# Mutating a minibinder against an HPr family phosphocarrier protein

The target was an HPr family phosphocarrier protein from Planctomycetia.

Target sequence: MSTSSMDQPSASRILRVLNPEGLHARAAMEVAKLLSGFEAKVYLVKGGNRVDGTDVLEILSLGAMQYQELIVEACGAQAVEAVEALAALLESSFFDESM

Starting binder: MSRLELLRDILESAYDLFREVQRMEPGDPEKVELANDARIFAELAVRRMERYLREAGPDEAGEIRRLYERIRRLSHEAYDYYRELLQ

Here is the predicted structure of the unmutated complex.
């Protein structure tokens, strides 16, 4: 009867990359491994580019350097958990949502 | 970033990761895992460059082929290195 696509959980957050190498090979591998463990589709967005957060070479293609920001967009059963885990991996507590 | 710039960055990243593994102390508990990551990264890079080579127009094909040859050699080296660590 009703469609549920608009009702599915979604999470979006701006994250700042704090690791010294940015989203280079090591970090890209870590991000892809982390996000692959969640029941969620996660996209990383920077500079008009939107990439699959589980694709190492696409993550690398964003060219995100230390202190640069990216948008994380997630949907699925574990979208919030995935965004929070990625934030913990890449960023300090700048976006603590404990309101 | 252009396609060629991305492929050059991928190749440089693969070299950097592999060199980092080679600099790690033999007893470092993470060395085997990072060596496997370097091998996997290089293999993913080989597949990406093969795809781009199939899609390349005449202006790009030569440079993509040169990058492909380099990543293929690195991939063999990273694989062999990883195998030796497991022995």
């Amino acid at each position: 009867m009703s469609t549920s696509s608009m009702d599915q959980p979604s999470a979006s957050r701006i994250l700042r990359v704090l690791n010294p190498e940015g989203l280079h090979a090591r970090a890209a591998m870590e991000v892809a491994k982390l996000l692959s463990g969640f029941e969620a589709k996660v996209y990383l967005v920077k500079g008009g580019n939107r990439v699959d957060g589980t694709d190492v070479l696409e993550i690398l293609s964003l060219g995100a350097m230390q202190y640069q920001e990216l948008i994380v967009e997630a949907c699925g059963a574990q979208a919030v958990e995935a965004v929070e885990a990625l934030a913990a991996l890449l960023e300090s507590s700048f976006f603590d949502e404990s309101m | 970033m252009s396609r060629l710039e991305l492929l050059r960055d991928i190749l440089e990243s693969a070299y950097d990761l592999f060199r980092e593994v080679q600099r790690m102390e033999p007893g470092d508990p993470e060395k085997v895992e990072l060596a496997n990551d370097a091998r996997i990264f290089a293999e993913l890079a080989v597949r990406r460059m093969e795809r781009y080579l199939r899609e390349a127009g005449p202006d790009e094909a030569g440079e993509i082929r040169r990058l492909y040859e380099r990543i293929r050699r690195l991939s063999h080296e990273a694989y062999d290195y990883y195998r030796e660590l497991l022995q």

All structures and binding effects here were computed, so however believable, they are predictions and not measurements.

## Around the target's R26 and S61

The first mutant combined E20->R and L34->F, and predicted affinity was lower than for the starting binder. E20, on binder helix 1, had formed a salt bridge with the target's R26, whereas arginine paired with the target's E21. On helix 2, F34 lay against R26 as leucine had. Putting a positive charge near R26 may have hurt, but the two effects could not be separated.

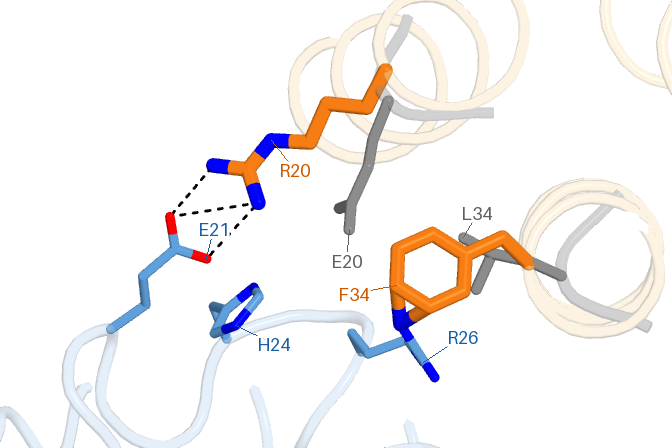
E20->R and L34->F near target E21, H24 and R26, with old side chains in gray, new ones in orange and target residues in blue. The close-ups each come from a single predicted structure, whose polar contacts are dashed; the description keeps to bonds found in a majority of the models.

With L6->F and L34->D, computed binding went up. On helix 1, L6 had contacted the target's S61, and the larger ring also reached L60. D34 only grazed R26, and the binder lost nonpolar contacts from I10 to L60 and from E20 to R26. Broader coverage by the ring was a plausible source of the gain, though an acid near R26 could also have helped. This became the working design.

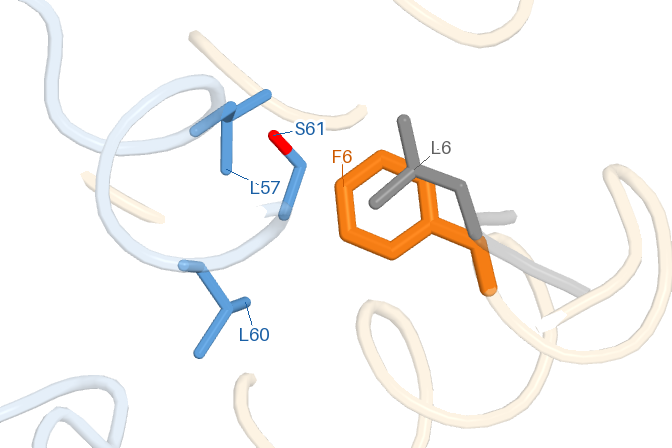
L6->F beside target L57, L60 and S61.

## The target's L57 and its neighbors

Predicted affinity decreased with F6->E plus I10->L. Glutamate gave up the ring's contacts with the target's L60 and S61 and found no stable partner, while L10, one turn along helix 1, still rested on L57. Replacing a hydrophobic contact with an unpaired charge seemed the likelier problem.

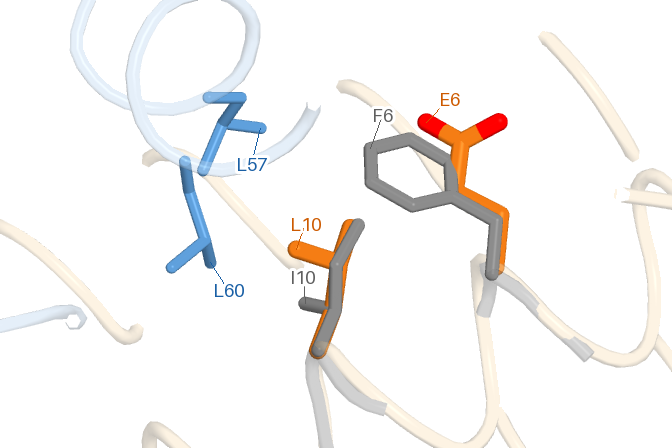
F6->E and I10->L near target L57 and L60, with the old binder superimposed on the new pose.

R48->A, on helix 2, was predicted to be deleterious. Arginine had formed salt bridges with the target's D55 and E58 while lying against L57. Alanine lost the bridges and hardly reached the leucine, suggesting that this spot suited a long side chain with a positive tip.

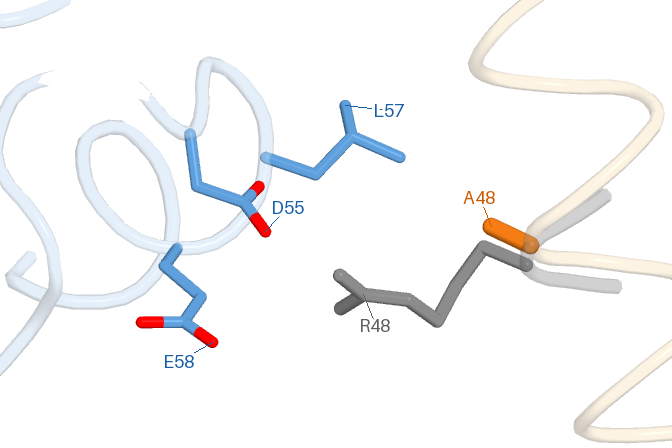
R48->A opposite target D55, L57 and E58.

For I10->E with E20->D, predicted affinity was much lower. I10 had sat against the target's L57, and E20 had paired with R26. The mutant could not be placed reliably on the target, so its contacts were unknown. A carboxylate facing a leucine would be expected to cost more than shortening an acid, but that remained an inference.

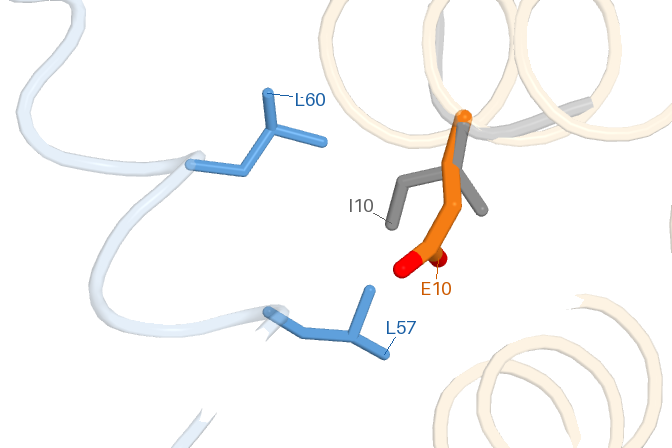
I10->E near target L57 and L60, with the mutant superimposed on the earlier design's pose.

Combining F6->Y and E33->K sent computed binding sharply down. Tyrosine left the target's L60 and S61 to contact L57 and hydrogen-bond to its backbone. On helix 2, E33 had formed a salt bridge with the target's K33, and the replacement lysine merely brushed the target's E30. Turning an attractive pair into like charges probably hurt, and the shifted ring may have contributed.

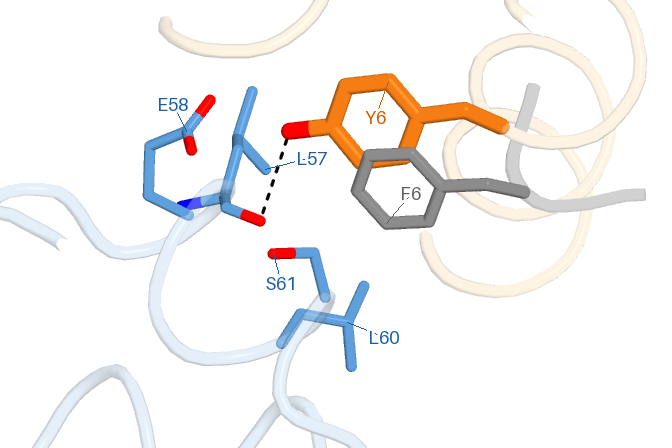
F6->Y among target L57, E58, L60 and S61.

## From the target's A25 and R26 across to L60

L17->F together with A45->G increased predicted affinity. On helix 1, F17 covered the target's A25 and R26, as leucine had. On helix 2, position 45 had only marginal contact with L57 before and after. The binder's E20 also came close to the like-charged target E21. These contacts did not explain the gain, although a flat ring might fit better along alanine and an arginine's hydrocarbon stem. Both mutations entered the working design.

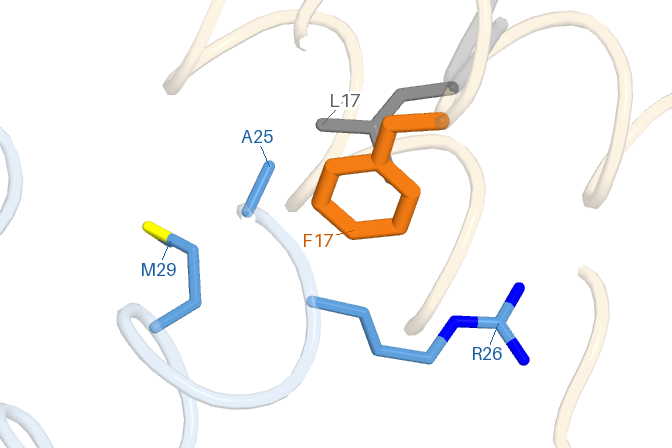
L17->F beside target A25, R26 and M29.

V21->Y lowered predicted affinity. This helix 1 valine had just skimmed the target's R26, and tyrosine made no lasting target contact. The extra bulk added no interaction, but so small a contact change left the loss largely unexplained.

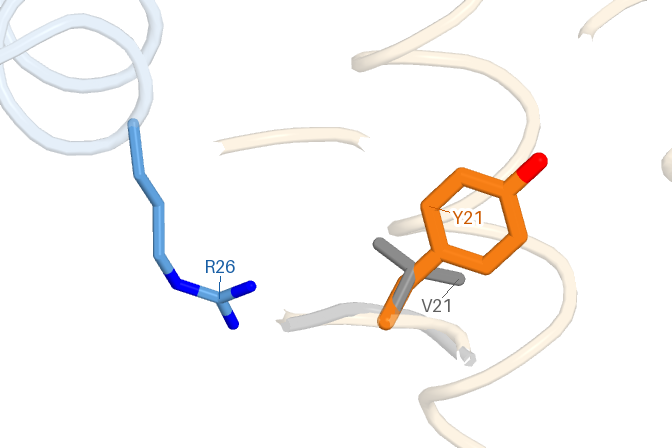
V21->Y near target R26.

The pair F6->M and F17->V was predicted to be strongly deleterious. In the working design, F6 now lay against the target's L57 and S61, and methionine kept only S61. Valine scarcely reached A25 and R26, which F17 had covered. Both changes thinned the hydrophobic contact along helix 1, so either could have mattered.

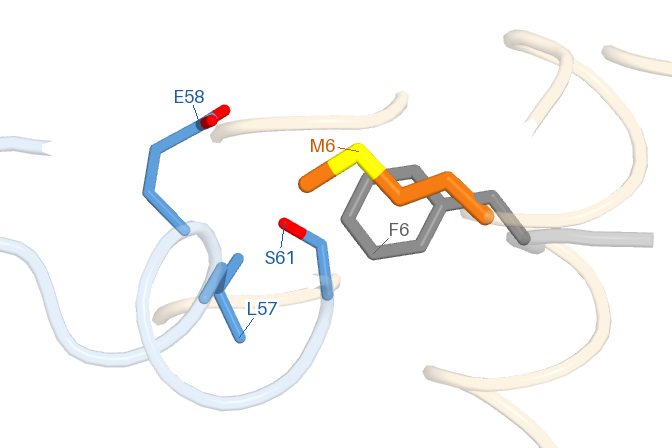
F6->M near target L57, E58 and S61.

Computed binding also went far down with F6->H and I10->P. Both original residues had contacted the target's L57, with F6 reaching S61 too, but the mutant gave no trustworthy model of the complex. Proline lacks the backbone NH that a helix needs and may have distorted helix 1. Histidine also made position 6 more polar.

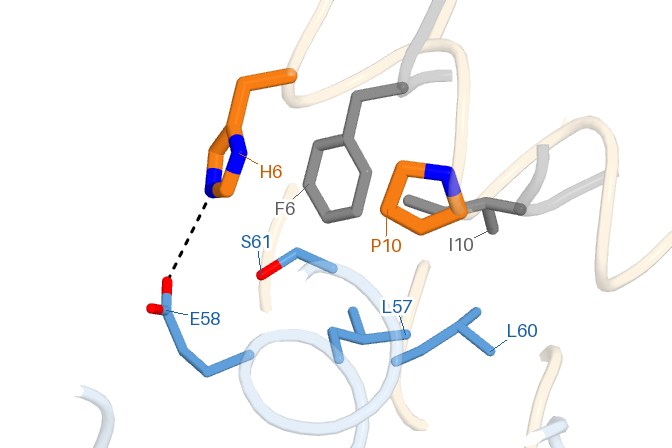
F6->H and I10->P with target L57, E58, L60 and S61.

D16->N was predicted to be neutral. Neither side chain at this helix 1 position had a persistent target contact, which probably explained why removing the charge mattered so little. The working design kept D16.

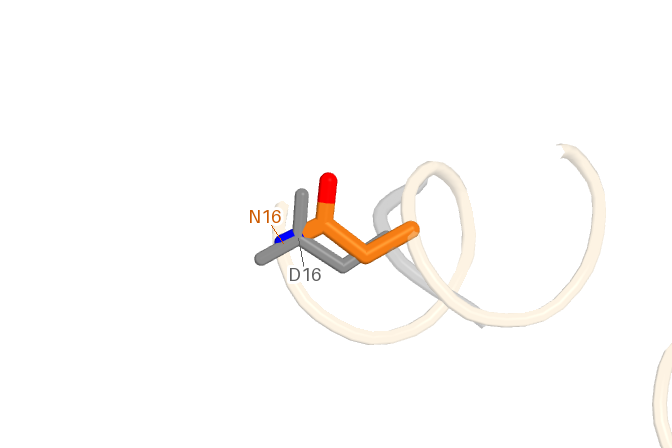
D16->N, with no target residue close enough to be drawn.

Predicted affinity decreased steeply with E20->R and F41->L. From helix 2, F41 had spanned the target's A25, V56, L57 and L60, while leucine reached only L60. R20 lost the bridge to R26 and found no steady partner. The binder's R48 regained a salt bridge with D55, evidently without making up the loss. Uncovering the hydrophobic patch looked costly, though E20->R had now appeared in two mutants with lower predicted affinity.

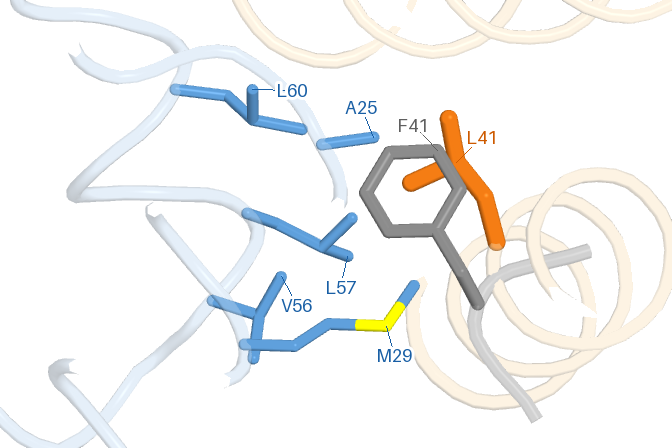
F41->L facing target A25, M29, V56, L57 and L60.

F17->E alone brought computed binding down. Glutamate kept contact with the target's A25 but lost the ring's contact with R26. The binder's E20 also lost its bridge to R26, and its D37 came near the like-charged target E30. Despite the nearby arginine, position 17 appeared to favor nonpolar surface over negative charge.

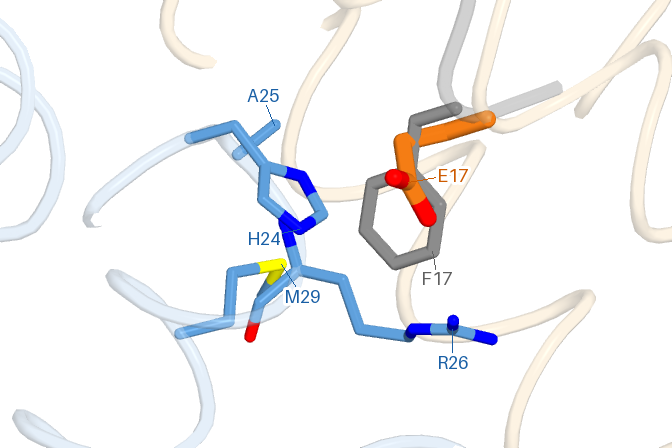
F17->E near target H24, A25, R26 and M29.

With I10->V and S13->D, predicted affinity was about unchanged. The shorter valine loosened its contact with the target's L57, only glancing off it and L60. S13, on helix 1, had lightly touched A25 and L60, whereas aspartate sat against A25 and hydrogen-bonded to its backbone. The binder's F6 also picked up L60. Gains and losses may have cancelled, and neither mutation was kept.

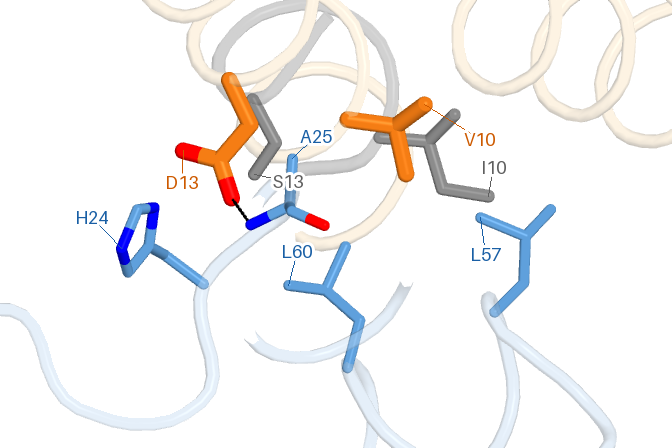
I10->V and S13->D with target H24, A25, L57 and L60.

E20->I left computed binding essentially level. Isoleucine made only faint contact with the target's R26, giving up the salt bridge but also ending the repulsion from the target's E21. The binder's D34 and D37 ended up near the target's acidic E30. The bridge from position 20 thus seemed to offer little net benefit, and the working design stayed as it was.

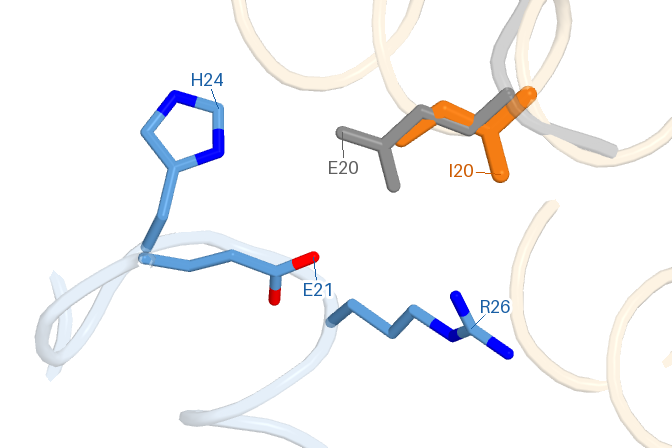
E20->I near target E21, H24 and R26.

For D9->L, predicted affinity was higher. This helix 1 aspartate had hardly met the target's L60, while leucine settled against it. Swapping a charge for a hydrophobic partner to an exposed leucine probably extended the nonpolar interface. L9 joined the working design.

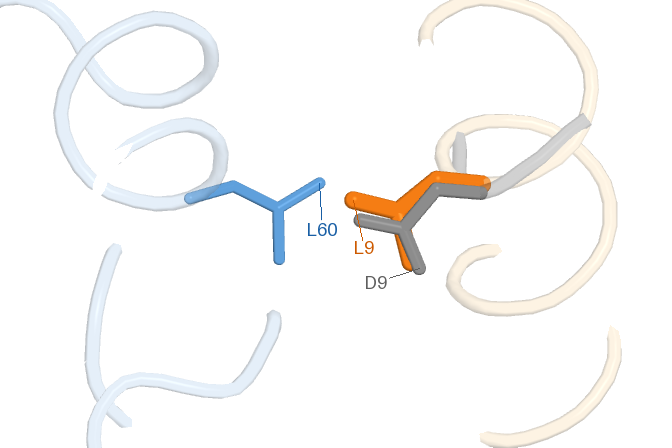
D9->L beside target L60.

## The target's surface around R26, M29 and K33

D34->W with D37->Y decreased predicted affinity. In the working design, these helix 2 aspartates formed salt bridges with the target's R26 and K33, respectively. Tryptophan instead leaned on R26 and E30. Tyrosine kept D37's contacts with M29 and K33 but replaced the salt bridge with a hydrogen bond. Aromatic bulk apparently did not compensate for losing both charge pairs.

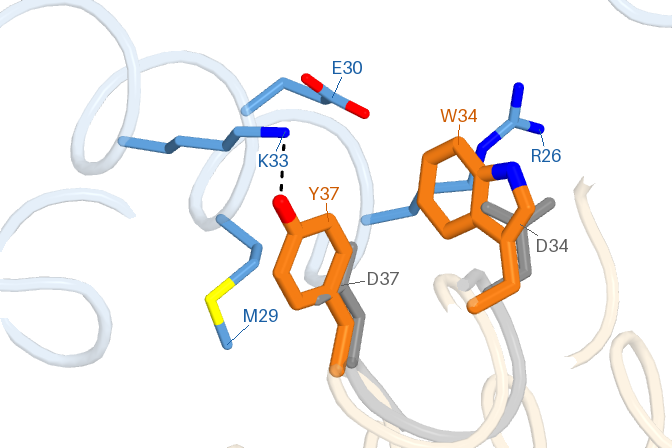
D34->W and D37->Y facing target R26, M29, E30 and K33.

F6->I plus F17->D made predicted affinity far lower. Isoleucine lost the ring's contacts with the target's L57 and S61 and made no stable new ones. D17 formed a salt bridge with R26 but no longer covered it or A25. As with E17, an acid seemed a poor substitute for the ring, although the change at position 6 may have shared the blame.

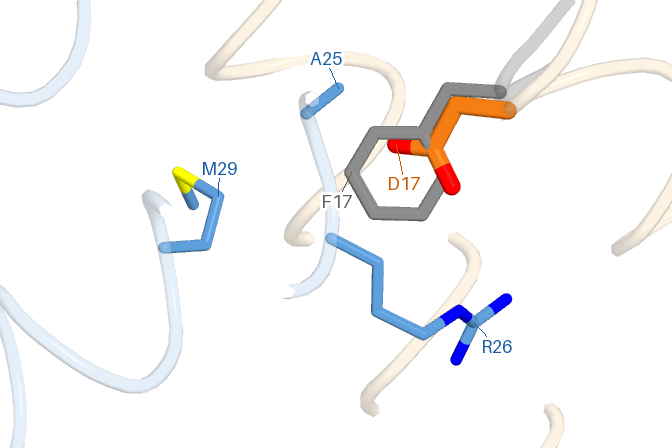
F17->D near target A25, R26 and M29.

## The whole interface

The best design carried L6->F, D9->L, L17->F, L34->D and A45->G. Its predicted affinity was much higher than the starting binder's, and its interface was modelled with confidence.

Final binder: MSRLEFLRLILESAYDFFREVQRMEPGDPEKVEDANDARIFAELGVRRMERYLREAGPDEAGEIRRLYERIRRLSHEAYDYYRELLQ

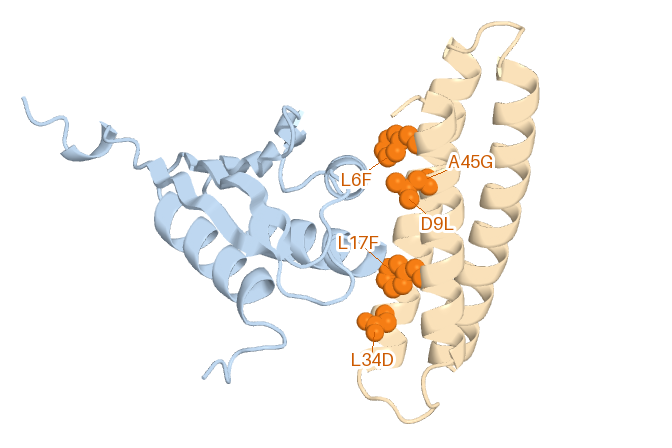
The final complex, with the target in pale blue, the binder in pale orange and side chains that differ from the start as orange spheres.

The predictions favored broad hydrophobic coverage of the target's A25, M29, V56, L57 and L60. Binder F41 contacted all of these, supported by I40 and L44. Along helix 1, F6 and I10 covered L57, L9 covered L60, and F17 lay over A25 and R26. Single mutations supported leucine over aspartate at 9 and phenylalanine over glutamate at 17. The case for phenylalanine at 6 and 41 rested on double mutants, and the role of G45 was unresolved.

Around that patch, the predictions favored complementary charges: binder R48 toward the target's D55 and E58, binder E33 and D37 toward the target's K33, and binder D34 toward R26. Only R48 was tested alone. Binder position 16 tolerated asparagine, and position 20 tolerated isoleucine.

They argued against acids at binder positions 6, 9, 10 and 17, proline within helix 1, smaller replacements for the phenylalanines, positive charge at 20 or 33, and aromatics at 21 or in place of the D34/D37 pair. Many of those warnings came from paired mutations. Overall, the predictions favored nonpolar side chains over the target's hydrophobic patch, with charge pairs placed around its rim.